Student: The target is a cupin from Actinomycetota: MSKTEVEIRAVFKAEGLVPHSWSNGAGVRYGPHEHPYHKVLYCVEGSITFHTDQGDIKLSAGDRLDLAPETRHAATVGPTGVACLEAARPVR
The starting nanobody, numbered sequentially like the target, is: EVQLVESGGGLVQPGGSLRLSCAASGVISNIVAMGWFRQAPGKGREFVATHYTLNGRDRTNYADSVKGRFTISRDNAGNSVYLQMNSLRAEDTAVYYCLFLRRDPRNPFYAYDYWGQGTQVTVSS

Structure prediction before any mutation:
């Protein structure tokens, strides 16, 4: 586990969240969708670009993305793949 | 052993301000995050604010309900964290807890959490 991943896991813990990990290979695409929850996501390794109605958001290692509930988004994994940590913050 | 002590809570009118402090009783090395949580009666503990280091850069984050009203800060010379609370509202009434996360130098994949005992903030009209 990299120093960056350890630090990112501590951020989730400091916000009271329990993240799950996911990864994928270069150029993989995730189709458009949305969630009823607030998504908190960190890129741990590699890169990924999120495509939203507000434009594209590129994440590299250490970068954070917060998506408000019901934000439509798709994504494209960067040229060296990506690893991410993600949690849902319940809407209150 | 390190103990965290909160102070600065109290009774305040809506629109008022309070400054919470949290001091460690000893020197803590390898602190990766400091923050504040709160718990209202009959509810779960909720995140308020955090100050953390990621890739050598200091960053802060806030719950949406407190953005623009609360400011987290730390004492660079010591092991203290602060929460400046402005424009207080009745819904801010809670016990506020400070949190320090310390990375274990012997097991870098593990972070110990240290919690204070809590300080009561009451916002009453």
């Amino acid at each position: 586990m990299s120093k960056t991943e350890v630090e990112i896991r501590a951020v989730f813990k400091a916000e009271g969240l329990v993240p799950h990990s996911w990864s994928n290979g270069a150029g993989v695409r995730y189709g458009p969708h949305e969630h009823p929850y607030h998504k908190v996501l960190y890129c741990v390794e590699g890169s990924i670009t999120f495509h939203t109605d507000q434009g594209d958001i590129k994440l590299s290692a250490g970068d954070r993305l917060d998506l408000a509930p019901e934000t439509r988004h798709a994504a494209t994994v960067g040229p060296t793949g990506v690893a991410c940590l993600e949690a849902a913050r319940p809407v209150r | 052993e390190v103990q965290l002590v909160e102070s600065g809570g109290g009774l305040v009118q809506p629109g008022g301000s309070l400054r919470l402090s949290c001091a460690a009783s000893g020197v803590i090395s390898n602190i990766v995050a400091m923050g504040w949580f709160r718990q209202a009666p009959g509810k779960g503990r909720e995140f308020v604010a955090t100050h953390y280091t990621l890739n050598g850069r200091d960053r802060t984050n806030y719950a949406d309900s407190v953005k623009g009203r609360f400011t987290i800060s730390r004492d660079n010379a010591g092991n203290s964290v602060y929460l400046q609370m402005n424009s207080l509202r009745a819904e801010d009434t809670a016990v506020y807890y400070c949190l320090f996360l310390r990375r274990d130098p012997r097991n870098p994949f593990y972070a110990y959490d240290y919690w204070g005992q809590g300080t009561q903030v009451t916002v009453s009209s």

Tutor: Every structure and effect on binding here is a computed prediction, not a measurement.

Student: Does the nanobody bind better with F109N?

Tutor: Yes, it is predicted to, and this becomes the baseline. In CDR3, Phe109 rests against the target's Met1 and Val6, while Asn109 keeps only Met1. A small polar residue may suit this spot by the target's N-terminus, though the contacts alone don't explain the gain.

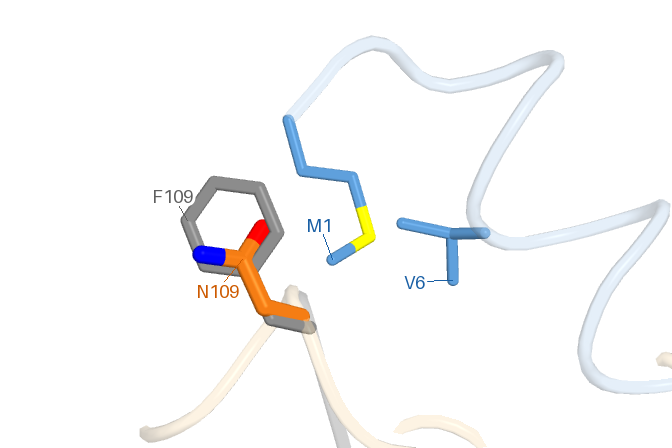
F109N, with the old side chain gray, the new one orange, and target Met1 and Val6 blue. Dashes in these pictures mark polar contacts in a single prediction; the discussion ignores those that don't recur across predictions.

Student: Suppose someone swaps in L54N. Is that an upgrade?

Tutor: No, a large predicted downgrade. Leu54 in CDR2 nestles among the target's Glu7, Ile8, Tyr42 and Gly62, and with asparagine no reliable binding arrangement emerges. A polar amide probably cannot replace leucine's hydrophobic packing.

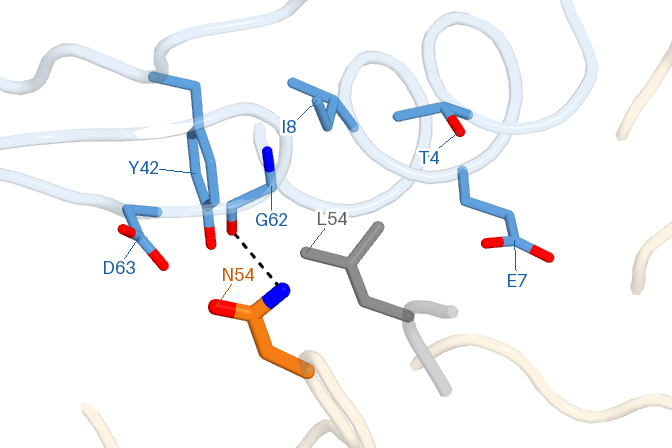
L54N among target Thr4, Glu7, Ile8, Tyr42, Gly62 and Asp63.

Student: What consequence does Y52G have?

Tutor: Predicted binding becomes much weaker. Tyr52 in CDR2 lies against the target's Val11 and hydrogen-bonds to its Tyr42. Glycine has neither ring nor hydroxyl to offer, which may be why the nanobody's placement becomes uncertain.

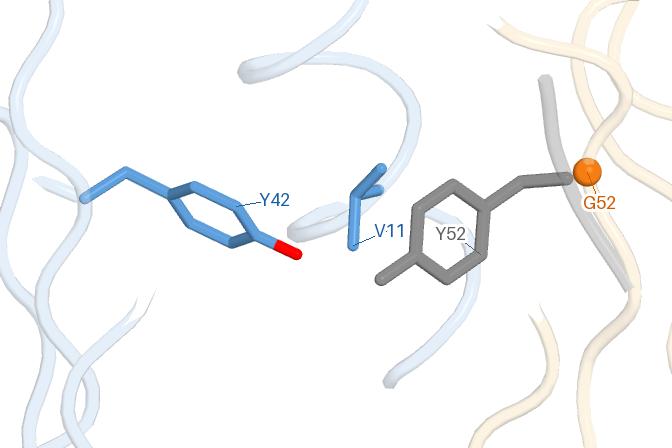
Y52G laid onto the earlier pose, beside target Val11 and Tyr42.

Student: Is binding better with L54A?

Tutor: No, it is computed to be far worse, with no dependable complex. Alanine is nonpolar but presumably too short to fill leucine's space by the target's Ile8 and Tyr42.

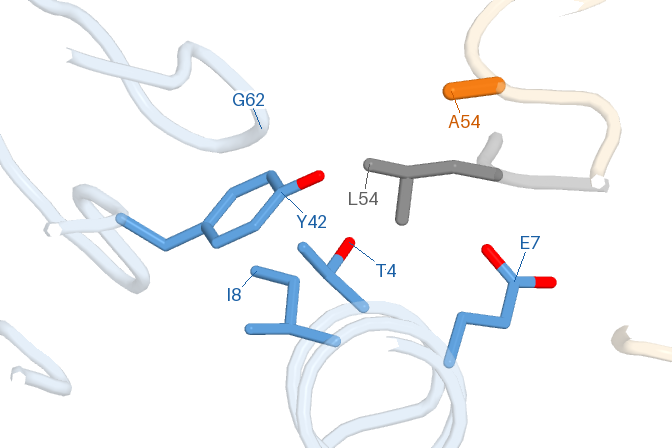
L54A with target Thr4, Glu7, Ile8, Tyr42 and Gly62.

Student: Would T53N be an upgrade?

Tutor: More of a wash in the prediction, so Thr53 stays. Although it sits between Tyr52 and Leu54 in CDR2, it only grazes the target's Glu7, as does asparagine. Neighbors in a loop can play very different roles.

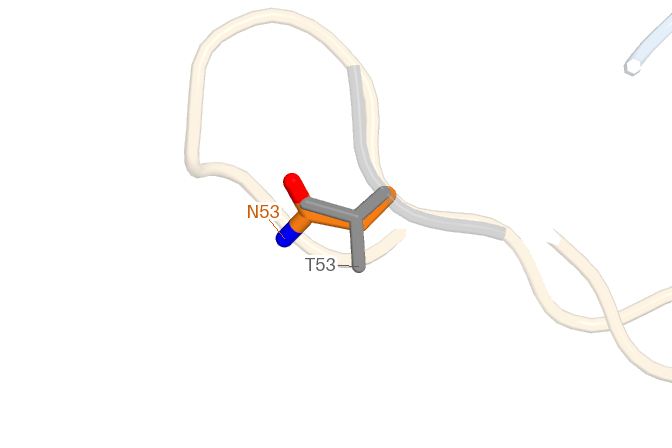
T53N, with no target residue close enough to draw.

Student: What does P108G do to binding?

Tutor: It is expected to weaken sharply. Pro108 in CDR3 merely brushes the target's Val6, so contacts hardly explain why the glycine variant has no convincing fit. Proline restricts the backbone, and flexible glycine may let the loop lose a useful shape.

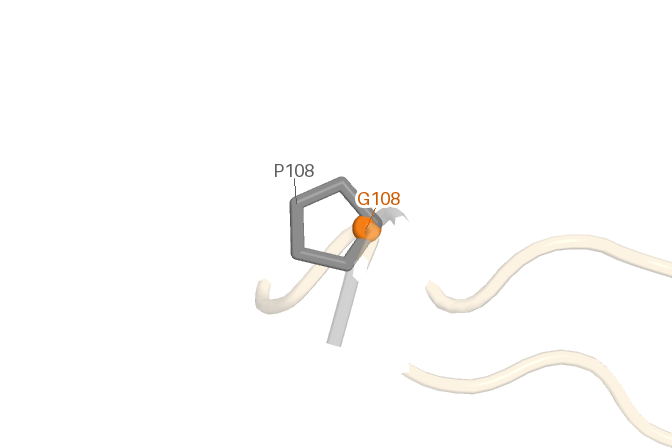
P108G laid onto the earlier pose, with no target residue near enough to show.

Student: Does A33W improve binding?

Tutor: No, it is modelled as far worse. Ala33 in CDR1 just reaches the target's Ala14, and tryptophan leaves the docking uncertain. Light contact need not mean spare room: the large ring probably crowds the target's helix.

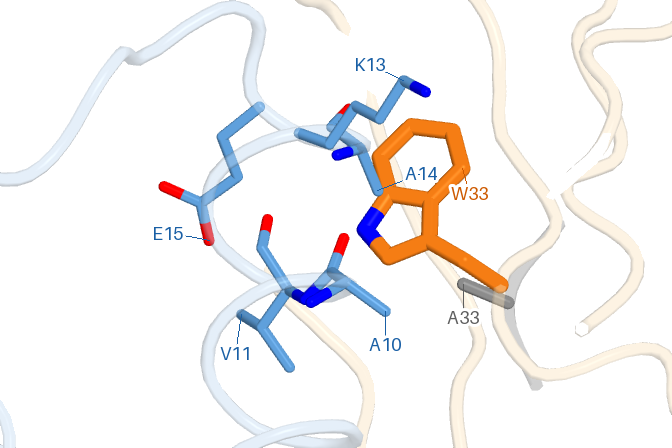
A33W laid onto the earlier pose, with target Ala10, Val11, Lys13, Ala14 and Glu15.

Student: Suppose V32F goes in. Is that an upgrade?

Tutor: No, a steep predicted downgrade. Val32 in CDR1 sits against Ala10 on the target's helix. With phenylalanine no trustworthy complex appears, suggesting the space is too tight for a ring.

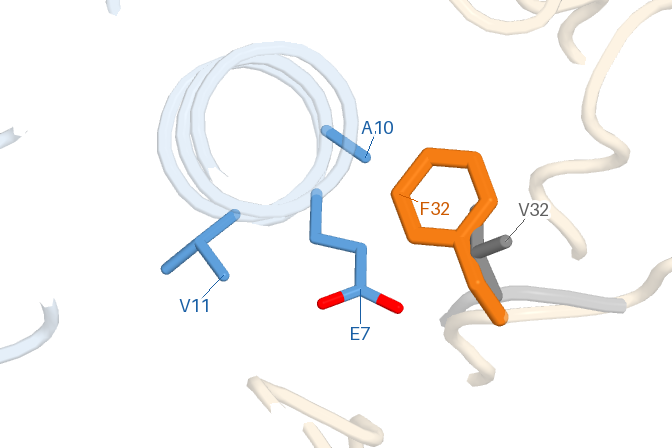
V32F laid onto the earlier pose, near target Glu7, Ala10 and Val11.

Student: What follows from L101H?

Tutor: Much weaker predicted binding. Leu101 in CDR3 covers the target's Ala10, Lys13 and Ala14, whereas the histidine variant cannot be placed with confidence. Alanine methyls and lysine's carbon chain offer a greasy surface that likely suits a polar ring poorly.

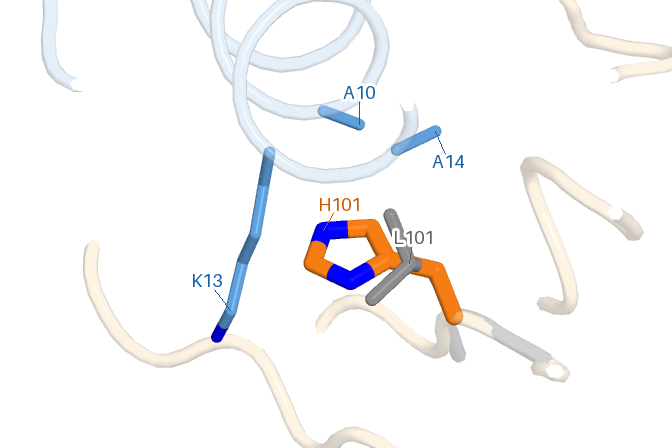
L101H laid onto the earlier pose, against target Ala10, Lys13 and Ala14.

Student: Does the nanobody bind better with N109D?

Tutor: No, the prediction is about the same, so Asn109 stays. Asparagine leans on the target's Met1, while aspartate only skims Met1 and Val6. Neither close packing nor neutrality seems essential here.

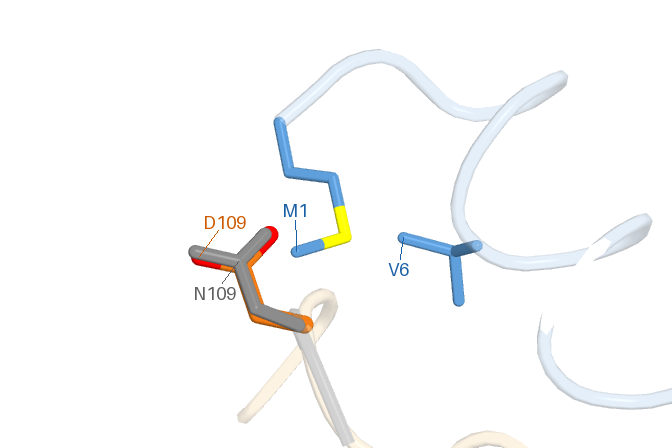
N109D beside target Met1 and Val6.

Student: Would swapping in V32G be an upgrade?

Tutor: No, a major computed downgrade. Glycine gives up valine's hold on the target's Ala10 and makes no lasting contact. The nanobody's Leu101 also leaves that alanine, and its Asp113 stops packing against the target's Lys13. Together with V32F, this suggests that valine's size helps seat the helix.

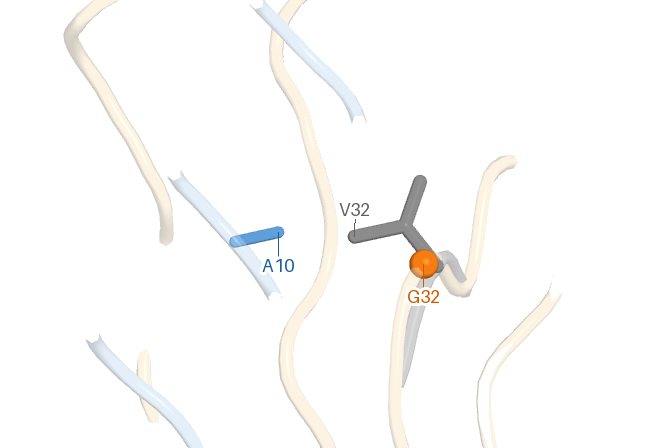
V32G next to target Ala10.

Student: How does L101F affect binding?

Tutor: It is predicted to become far weaker, without a reliable pose. Phenylalanine is hydrophobic yet fares like histidine, so the target's Ala10, Lys13 and Ala14 seem to favor leucine's branched shape over a flat ring.

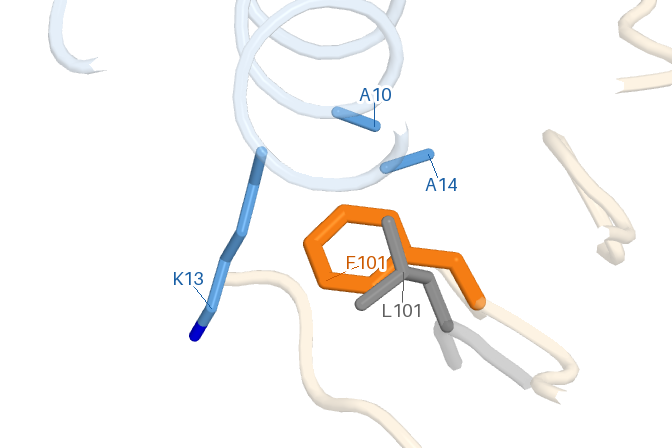
L101F with target Ala10, Lys13 and Ala14.

Student: Is binding better with L99R?

Tutor: No, it is predicted to be worse. Leu99 in CDR3 touches the target's Ala14. Arginine instead lies along the target's Lys13 and hydrogen-bonds to its backbone, bringing two positive charges together. Elsewhere, nanobody Asp64 gains a hydrogen bond to target His38, but the nanobody loses Phe37's packing against target Ala14, Leu54's against target Gly62, and Asn55's hydrogen bond to target Thr4. Repulsion and a shifted fit plausibly outweigh the new bonds.

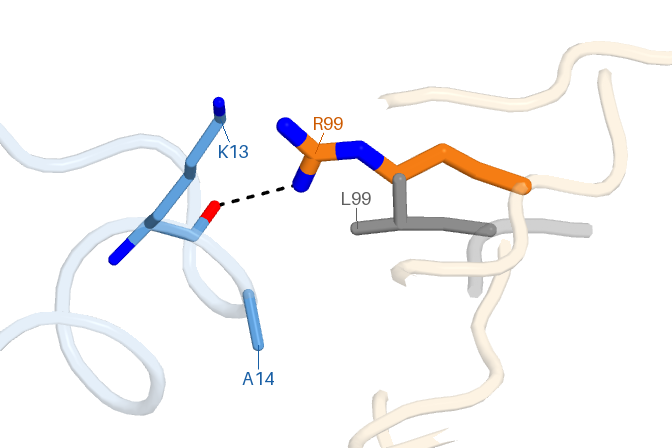
L99R beside target Lys13 and Ala14.

Student: Suppose someone tries L54H. Is that an upgrade?

Tutor: No, a severe modelled downgrade, with no clear docking. Histidine's rigid, polar ring probably matches the patch around the target's Ile8 and Tyr42 less well than leucine does.

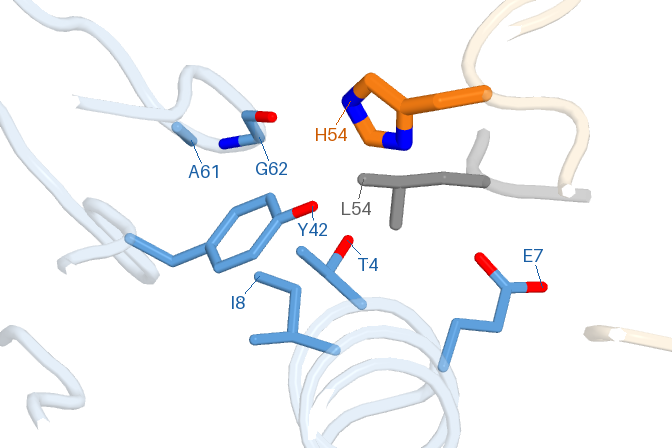
L54H among target Thr4, Glu7, Ile8, Tyr42, Ala61 and Gly62.

Student: What consequence does L54E have?

Tutor: Computed binding becomes far weaker, and the pose is uncertain. In leucine's place, glutamate would likely bury a negative charge by the target's Ile8 and near its similarly charged Glu7.

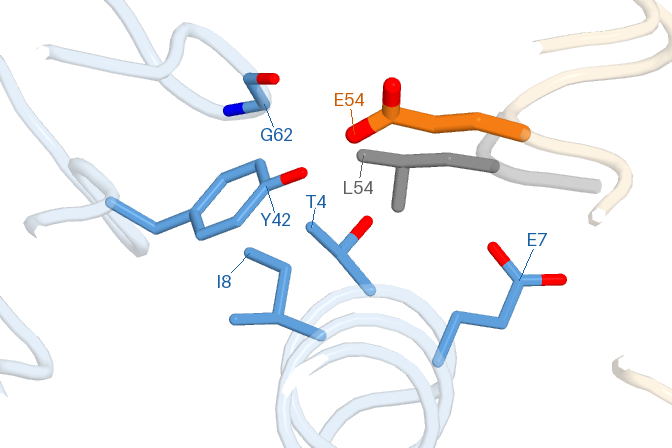
L54E laid onto the earlier pose, with target Thr4, Glu7, Ile8, Tyr42 and Gly62.

Student: Does L54W improve binding?

Tutor: No, it is predicted to be far worse, with no credible placement. Tryptophan offers ample hydrophobic surface but probably overfills leucine's niche between the target's helix and its Tyr42 and Gly62. Size and polarity both appear to matter.

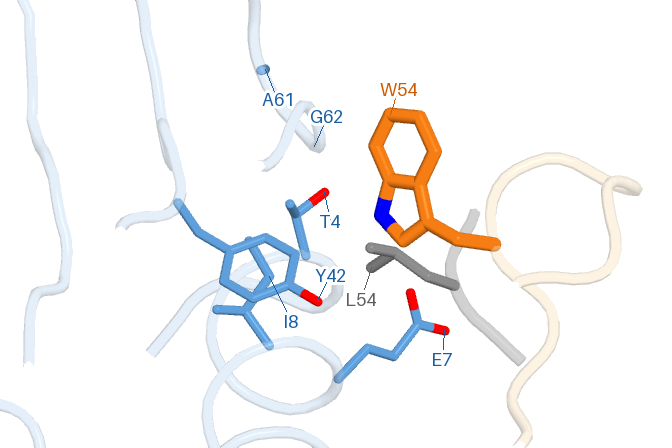
L54W near target Thr4, Glu7, Ile8, Tyr42, Ala61 and Gly62.

Student: Would A111L be an upgrade?

Tutor: Yes, a predicted upgrade, and it joins F109N in the baseline. Ala111 in CDR3 makes a backbone hydrogen bond to the target's Lys13, whereas leucine spreads over the target's Val6, Arg9 and Ala10. That broader packing along the helix seems to outweigh losing both the bond and nanobody Leu99's contact with target Ala14.

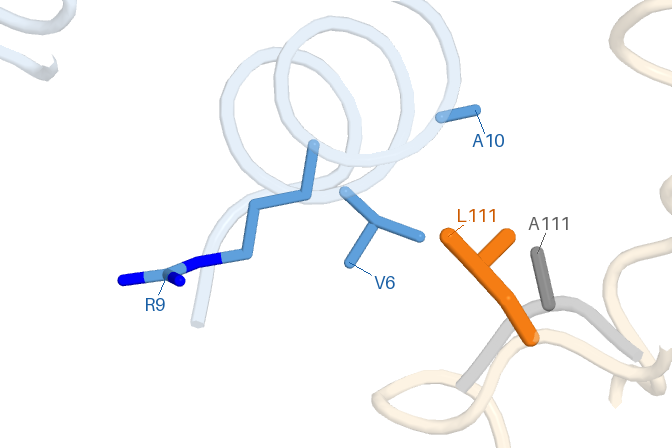
A111L against target Val6, Arg9 and Ala10.

Student: What does L111M do to binding?

Tutor: It is expected to weaken greatly, so Leu111 stays. Leucine's fit against the target's Val6, Arg9 and Ala10 gives way to an uncertain complex. Longer, more flexible methionine may sit less snugly, though the contacts don't explain so large a drop.

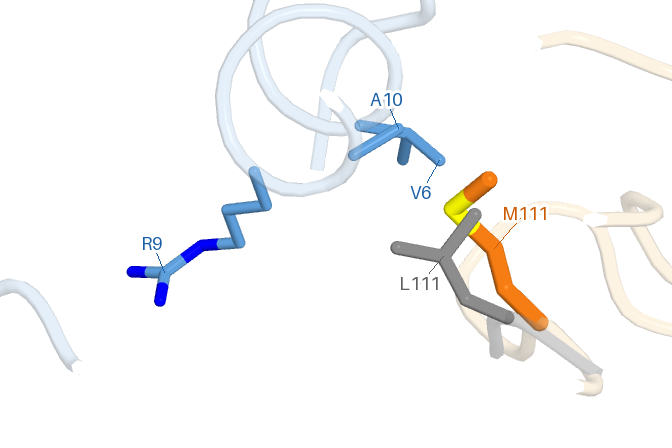
L111M laid onto the earlier pose, with target Val6, Arg9 and Ala10.

Student: Does the nanobody bind better with T53R?

Tutor: No, predicted binding is about the same, and the baseline keeps Thr53. Arginine, like threonine, makes only glancing contact with the target's Glu7, so a nearby opposite charge does not guarantee a salt bridge.

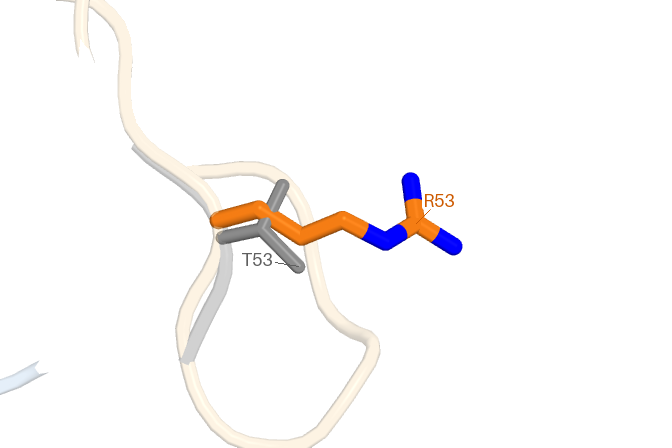
T53R, with no target residue close enough to draw.

Student: Which design comes out best?

Tutor: The one carrying F109N/A111L, predicted to bind far better than the start, with moderate confidence in its interface: EVQLVESGGGLVQPGGSLRLSCAASGVISNIVAMGWFRQAPGKGREFVATHYTLNGRDRTNYADSVKGRFTISRDNAGNSVYLQMNSLRAEDTAVYYCLFLRRDPRNPNYLYDYWGQGTQVTVSS

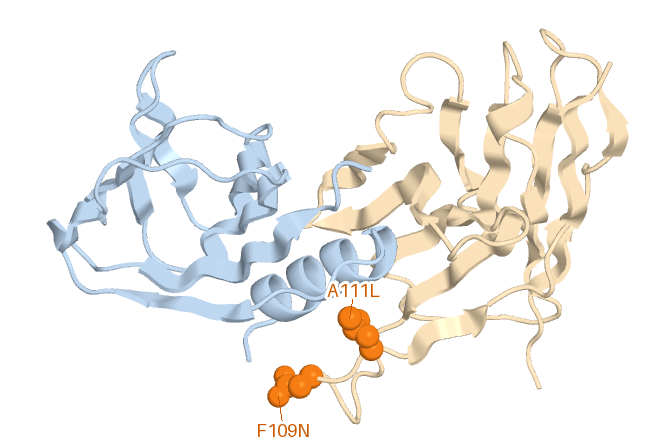
The final complex, with the target pale blue, the nanobody pale orange and the F109N/A111L side chains as orange spheres.

Student: What does this target want from a binder?

Tutor: The predictions favor closely sized aliphatic side chains along the target's N-terminal helix. On the nanobody, that means Leu54 by target Ile8 and Tyr42, Val32 on target Ala10, Leu101 across target Ala10, Lys13 and Ala14, and Leu111 over target Val6, Arg9 and Ala10. Framework Phe37 and Phe47 add packing around target Glu15, and CDR3's Arg103 lies against target Lys3 and Val6, though no round tests these three.

Among polar contacts, the predictions favor keeping the nanobody's Tyr52, which packs and also hydrogen-bonds to target Tyr42. Its untested Asn55, Asn61 and Asp113 bond to target Thr4, Glu15 and Lys13, respectively. Elsewhere on the nanobody, they favor small Ala33, rigid Pro108 and asparagine or aspartate at 109, while position 53 tolerates both substitutes tried.

They argue against rings at nanobody positions 32, 33, 54 and 101, glycine at 32, 52 and 108, shrinking Leu54 or making it polar, arginine at 99, and even seemingly conservative methionine at 111.